# Substitutions in a minibinder against a Pseudomonas effector

The target is the Pseudomonas prophage PssSM-03 type VI secretion system effector.

Target sequence: MSFEAYLQIEGLPGETLSEGYENWIELQDFDLSASQTASATATSAGGATSGRAYLSDLLVRKPVDNATPKLHEACCSGKHFKQVSVHIFRAGDPKVKYLEIVLEEVIVSSFALTGNGDQSNAFPSELIALNYGRIKLIYSKQSRKTGQSAGQIAGGWDAISNKIYA

Starting binder sequence: SNSIREQMRVLRRLSQLVFLRFEAARERLGGPGASPESKRRLLEALRREAAADPEIAELLRRFGPRYASYVDRKIQNLVRRQ

Predicted starting complex, target first:
Amino acid sequence: MSFEAYLQIEGLPGETLSEGYENWIELQDFDLSASQTASATATSAGGATSGRAYLSDLLVRKPVDNATPKLHEACCSGKHFKQVSVHIFRAGDPKVKYLEIVLEEVIVSSFALTGNGDQSNAFPSELIALNYGRIKLIYSKQSRKTGQSAGQIAGGWDAISNKIYA
Amino acid sequence: SNSIREQMRVLRRLSQLVFLRFEAARERLGGPGASPESKRRLLEALRREAAADPEIAELLRRFGPRYASYVDRKIQNLVRRQ
Repeated sequence: MSFEAYLQIEGLPGETLSEGYENWIELQDFDLSASQTASATATSAGGATSGRAYLSDLLVRKPVDNATPKLHEACCSGKHFKQVSVHIFRAGDPKVKYLEIVLEEVIVSSFALTGNGDQSNAFPSELIALNYGRIKLIYSKQSRKTGQSAGQIAGGWDAISNKIYA
Repeated sequence: SNSIREQMRVLRRLSQLVFLRFEAARERLGGPGASPESKRRLLEALRREAAADPEIAELLRRFGPRYASYVDRKIQNLVRRQ
């Protein structure tokens, strides 16, 4: 199953021409994870001293495009972005968005532009780490019979307040 | 040479390890304080904890010093956002 995802960083256009995603950034990969520390739970009386949830930075891989110089500058300056969105599609006919990642209070925490030393790859790519204060995941259900939208389920976390973010 | 996927895994693991040390340092210091002095003490403690972590040290040794900057940036962000 092929993968298709688009990234929007508020105020920082990319080069995507896809209908509905003009000037977004097309992604090659992403990685996101979360966990809760076991040591705080295992040794704490009643969980009262339980720590904060671990939230990874959002890691994305993208080709070099017109967003590249500004992303590097933003990493160096610590520029703050109010919102970043990733829209993820399952392959199909028609193609269907099934997951959205919405980040708030975002900083580019790492920028790496890597030339591929393997001869089979012609284009450099870059790895971006996005640190955020709040995250929301939105899953879009699809009817198995019609292929059309059948509702959404959302969940989120506010890492600044250490609370559910709706 | 490191592939992009390997770089992603290294950053992910370093971020996770730094967070574990952040929780340990915060717990040892009796929870978060909002004052600049409390944040400075936590920052110093977290830097010390991260420098002493053998898995962080091994990852930095194996994959190079560029990841040390990422570790320190993550430390600063965790302390700032608490």

Every structure and binding outcome here is a computer prediction, not a measurement.

## Round 1

Would changing binder Glu27 to Lys and Tyr70 to Gln hurt the predicted grip? In the parent, meaning the best design so far, Glu27 (helix 1) has no steady target contact, while Tyr70 (helix 4) hydrogen-bonds to target Asp57 and rests against Ser110.

Yes, predicted binding weakens, so the parent stays. The variant cannot be placed reliably on the target. Losing the tyrosine ring may matter, but the substitutions cannot be judged separately.

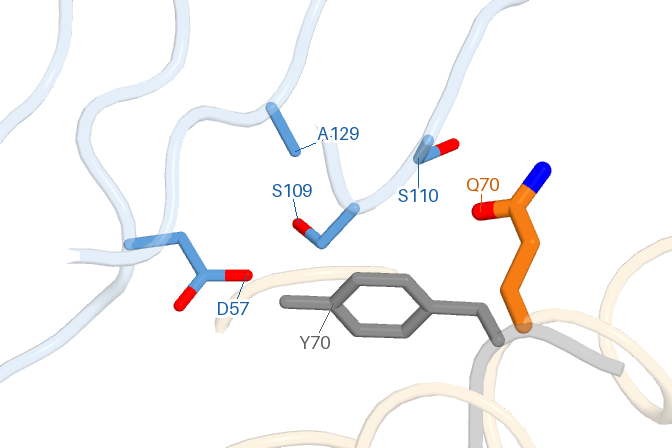
Tyr70 to Gln near target Asp57, Ser109, Ser110 and Ala129, with the old side chain gray, the new one orange and target residues blue. Only one of the repeated predictions is pictured each time, with dashes for its possible hydrogen bonds; the text goes by what most predictions agree on, which may be fewer bonds.

## Round 2

What do Arg12 to Ile and Phe19 to Met, both in helix 1, do to predicted affinity? Arg12 forms a salt bridge with target Asp31 and a hydrogen bond with Ser33. Phe19 lies against target Thr37, Arg52, Ala53 and Tyr54.

They reduce it, and both are dropped. Again no trustworthy binding arrangement emerges. Removing either the charge pair or the aromatic ring could be responsible.

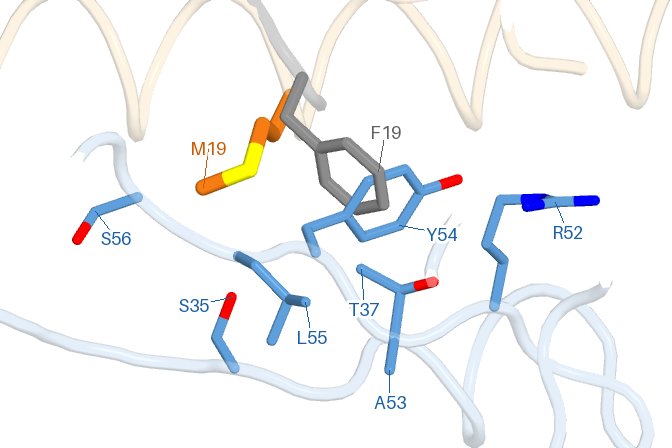
Phe19 to Met near target Thr37, Arg52, Ala53 and Tyr54.

## Round 3

If we change Lys74 to Gln, giving up helix 4's salt bridge with target Asp57, do we lose predicted affinity?

No, the predicted gain is large, and this becomes the parent. Gln74 hydrogen-bonds to Asp57, and binder Arg73 now touches target Ser109. A neutral amide may satisfy the aspartate without crowding another positive charge beside Arg73.

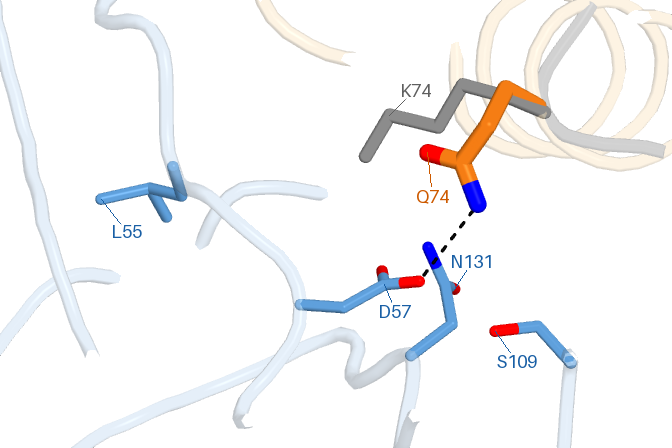
Lys74 to Gln near target Leu55, Asp57, Ser109 and Asn131.

## Round 4

How would you characterise the modelled effect of Ser15 to Gly? This helix 1 serine hydrogen-bonds to target Tyr54.

It is favourable: predicted binding improves, and Gly15 is carried forward. Glycine only grazes Tyr54. Removing the side chain might give the ring room, although the contacts do not explain the gain.

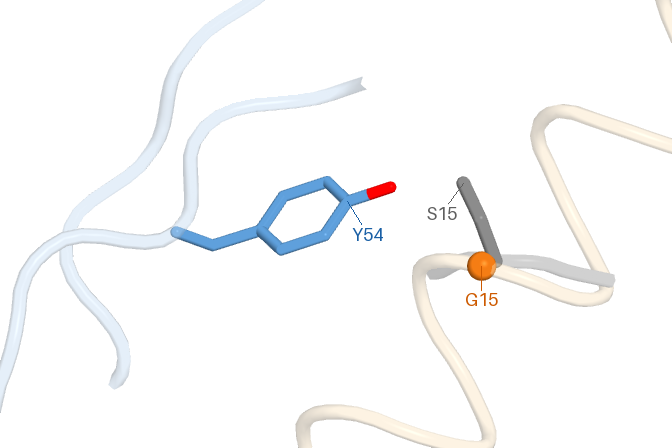
Ser15 to Gly beside target Tyr54.

## Round 5

Is Asn77 to Arg expected to enhance or reduce affinity? Asn77, in helix 4, rests against target Asn131.

It is expected to reduce it, so Asn77 stays. Arg77 adds contact with target Ile107 and a hydrogen bond to Asn131. However, binder Arg81 shifts its backbone hydrogen bond from target Glu105 to Tyr132 and stops packing against Tyr132 and Gly133. The longer side chain probably displaces a useful neighbour.

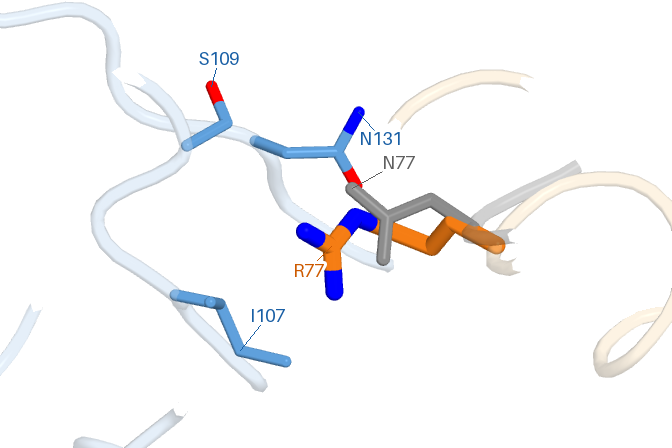
Asn77 to Arg near target Ile107, Ser109 and Asn131.

## Round 6

Does Phe19 to Leu give the target a stronger predicted partner? In this parent, the ring lies across target Arg52, Ala53 and Tyr54.

No, a far weaker one is predicted, and Phe19 stays. Leucine reaches only Tyr54. Being hydrophobic seems insufficient here without the breadth of a flat ring.

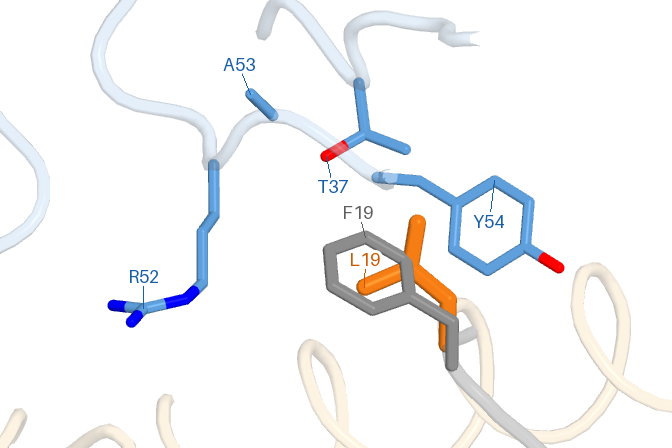
Phe19 to Leu near target Thr37, Arg52, Ala53 and Tyr54.

## Round 7

Would Phe19 to Thr, replacing that same ring over target Arg52, Ala53 and Tyr54, hurt the modelled grip?

Yes, predicted binding weakens greatly, and the parent stands. Threonine also touches only Tyr54, and a new contact between binder Ile4 and target Leu127 does not compensate. Both smaller replacements likely leave too much of this loop and strand uncovered.

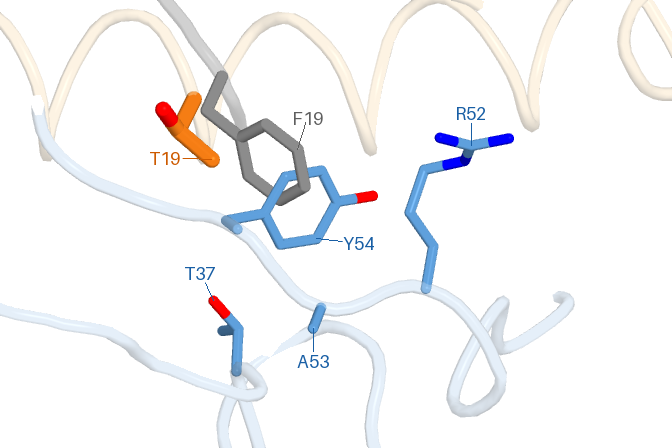
Phe19 to Thr near target Thr37, Arg52, Ala53 and Tyr54.

## Round 8

What does Arg26 to Ile do to predicted affinity? Arg26, in helix 1, sits near the similarly positive target Arg52.

It leaves it about the same, so Arg26 stays. Ile26 has no lasting target contact, while binder Asn77 gains a hydrogen bond to target Ser109. Any repulsion was probably mild, perhaps screened by water.

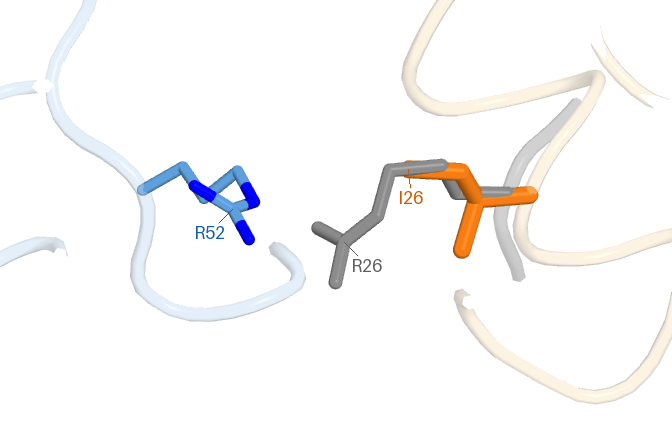
Arg26 to Ile near target Arg52.

## Round 9

If we change Glu23 to Ser, do we lose predicted affinity? In this parent, the helix 1 glutamate only brushes target Gly51 and Arg52.

No, predicted affinity is roughly kept, and the parent is unchanged. Ser23 just skims target Thr37. Exchanging one marginal contact for another seems to matter little.

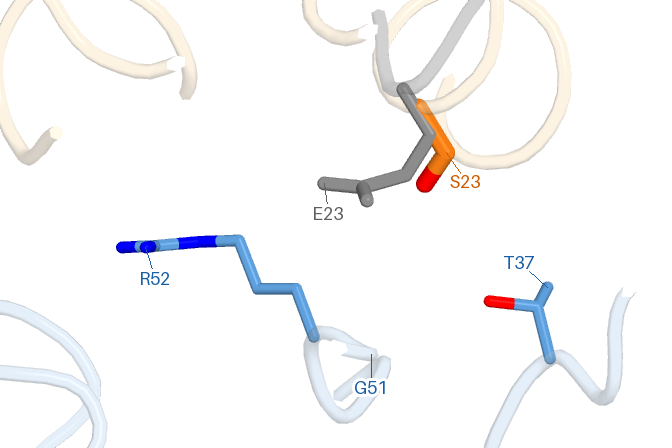
Glu23 to Ser near target Thr37, Gly51 and Arg52.

## Round 10

What is the modelled effect of Leu11 to Met together with Tyr70 to Ile? Leu11, in helix 1, nestles against target Leu59 and Leu127. Tyr70 hydrogen-bonds to target Asp57 and touches Ser109 and Ser110.

It is unfavourable: predicted binding suffers, and neither is adopted. Met11 retains both leucine contacts, but Ile70 only grazes Ser110. Binder Gln74 loses its bond to Asp57, and Arg73 trades a backbone bond with target Cys75 for one with Ser109. This suggests, without proving, that tyrosine organises the local hydrogen bonds.

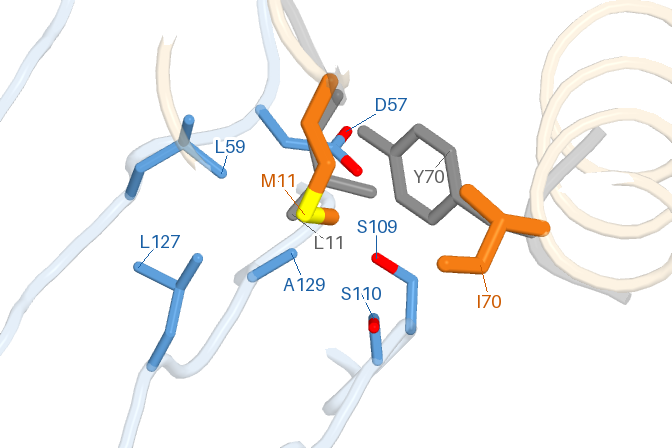
Leu11 to Met and Tyr70 to Ile near target Asp57, Leu59, Ser110 and Leu127.

## Round 11

Is Gln16 to His expected to enhance or reduce affinity? This helix 1 residue lies against target Tyr54 and shares a backbone hydrogen bond with it.

It is expected to do neither, so Gln16 stays. Histidine preserves both interactions, suggesting that they tolerate different side chains.

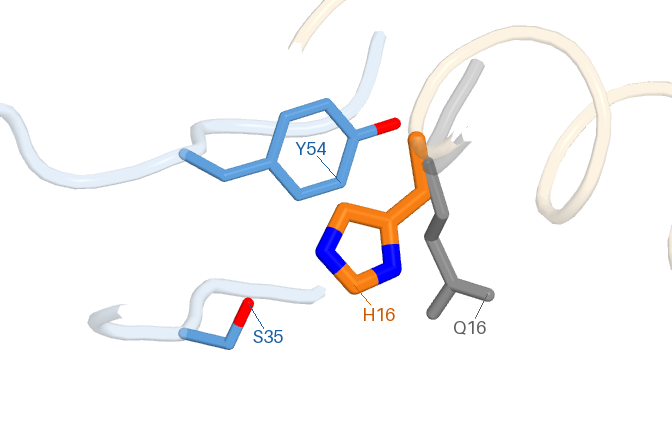
Gln16 to His near target Ser35 and Tyr54.

## Round 12

Does Glu27 to Asp make a stronger predicted partner? In the current parent, Glu27 touches and hydrogen-bonds to target Thr41.

No, a roughly equivalent one is predicted, and Glu27 stays. The shorter aspartate makes no consistent target contact, so the Thr41 bond probably contributes little.

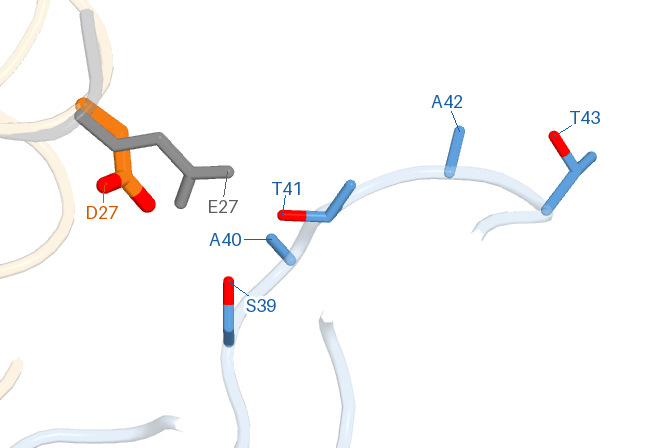
Glu27 to Asp near target Ser39 through Thr43.

## Round 13

Would Leu11 to Val hurt the modelled grip? Leu11 spans target Leu59 and Leu127.

Yes, predicted binding weakens, so the parent stands. Valine keeps Leu59 but loses Leu127, probably because it is too short to cover this hydrophobic patch.

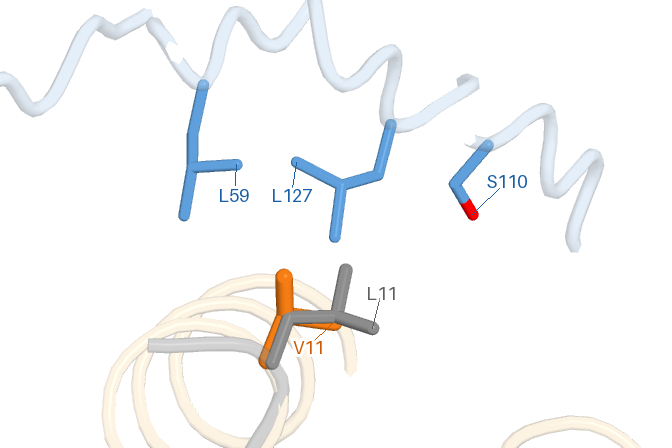
Leu11 to Val near target Leu59, Ser110 and Leu127.

## Round 14

What do Leu11 to Met and Gln16 to Glu do to predicted affinity? Leu11 contacts target Leu59 and Leu127, while Gln16 has its packing and backbone bond with target Tyr54.

They raise it, and both enter the parent. Those contacts persist, and Glu16 adds a hydrogen bond to target Ser35. Binder Gln7 now touches target Leu127, Met8 reaches Val60, and Arg12 gains a backbone bond with Tyr54, though Tyr70 leaves Ser109. Helix 1 may sit more snugly, but neither substitution is tested alone, so neither can take the credit.

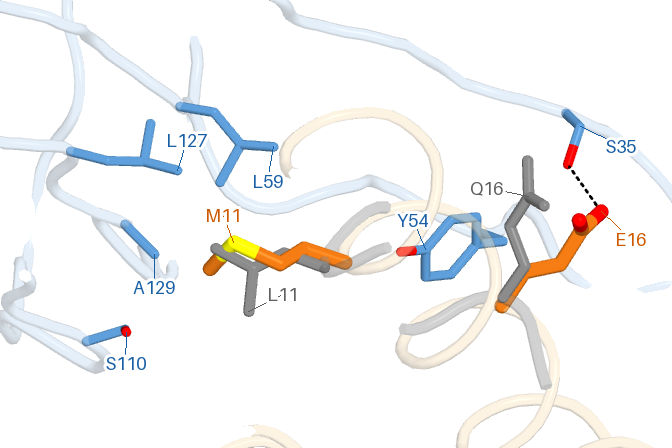
Leu11 to Met and Gln16 to Glu near target Ser35, Tyr54, Leu59 and Leu127.

## Round 15

If we change Glu16 to Ala and Arg80 to Ile, do we lose predicted affinity? Glu16 engages target Ser35 and Tyr54, while Arg80, in helix 4, only brushes target Ile107.

Yes, predicted affinity falls, and both are dropped. Ala16 keeps the Tyr54 interactions but lacks the Ser35 bond, and Ile80 has no stable target contact. Binder Arg12 also loses its Tyr54 bond, and Tyr70 its contact with target Ala129. Either substitution could contribute.

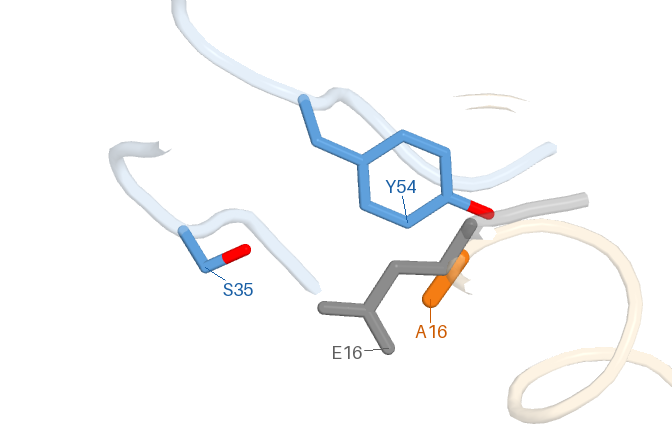
Glu16 to Ala near target Ser35 and Tyr54.

## Round 16

How would you characterise the modelled effect of Arg28 to Ala? This helix 1 arginine makes no steady target contact.

It is unfavourable: predicted binding suffers, so Arg28 stays. Alanine makes no steady contact either, while binder Glu27 gains a salt bridge with target Arg52 and Asn77 a bond to Ser109. The contacts leave the loss unexplained; Arg28 might support the binder's own fold.

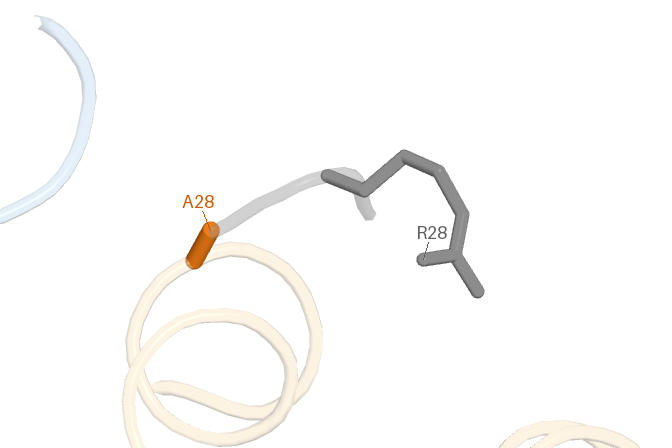
Arg28 to Ala, with the old binder laid onto the new pose and no target residue close enough to draw.

## Round 17

Is Arg80 to Val expected to enhance or reduce affinity? Arg80 makes only glancing contact with target Ile107.

It is expected to reduce it, and Arg80 stays. Valine has no lasting target contact. So faint a contact hardly explains the loss; branched valine, like isoleucine, may suit this helix less well. This also cautions against blaming Ala16 alone in round 15.

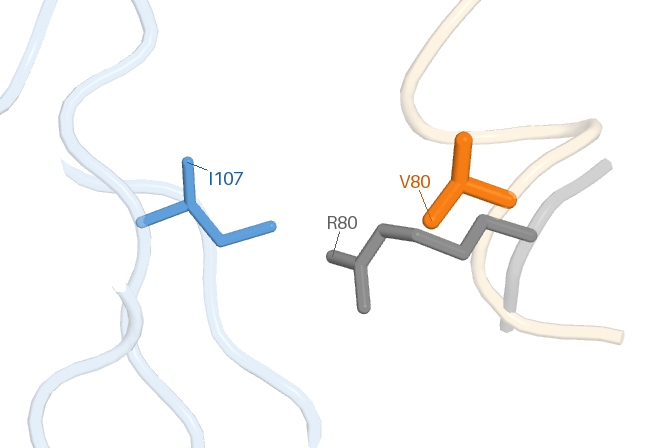
Arg80 to Val near target Ile107.

## What the target wants from a binder

The best design comes from round 14 and carries Leu11 to Met, Ser15 to Gly, Gln16 to Glu and Lys74 to Gln. Its interface is confidently modelled, and its predicted binding is far better than the starting binder's.

Final binder sequence: SNSIREQMRVMRRLGELVFLRFEAARERLGGPGASPESKRRLLEALRREAAADPEIAELLRRFGPRYASYVDRQIQNLVRRQ

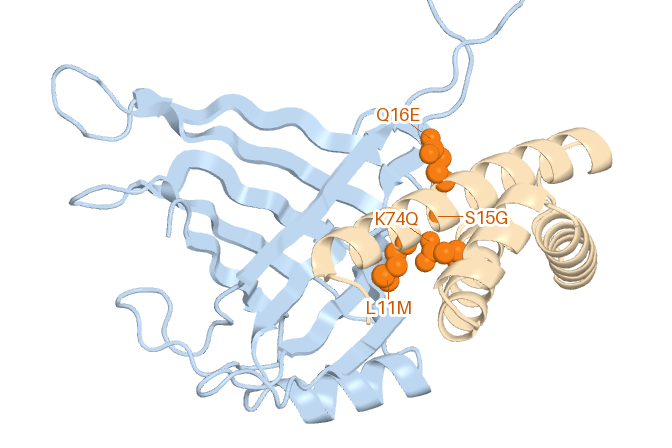
The final complex, with the target pale blue, the binder pale orange and side chains that differ from the start shown as orange spheres.

On binder helix 1, the predictions favour phenylalanine at 19 across target Arg52, Ala53 and Tyr54, and a long hydrophobic residue at 11 spanning Leu59 and Leu127. They prefer glycine to serine at 15, and favour Glu16, bonded to target Ser35, in combination with Met11. Binder Met8 shares the leucine patch and Arg12 pairs with target Asp31, though neither is tested alone.

On helix 4, they favour neutral glutamine at 74 facing target Asp57, apparently supported by Tyr70, and compact asparagine at 77. Binder Arg73 and Arg81, never substituted, hydrogen-bond to the target's backbone.

Binder positions 23, 26 and 27 tolerate the single substitutions tried. The predictions argue against smaller side chains at 11 or 19, arginine at 77, and replacing Arg28 with alanine or Arg80 with valine, however little those two arginines touch the target.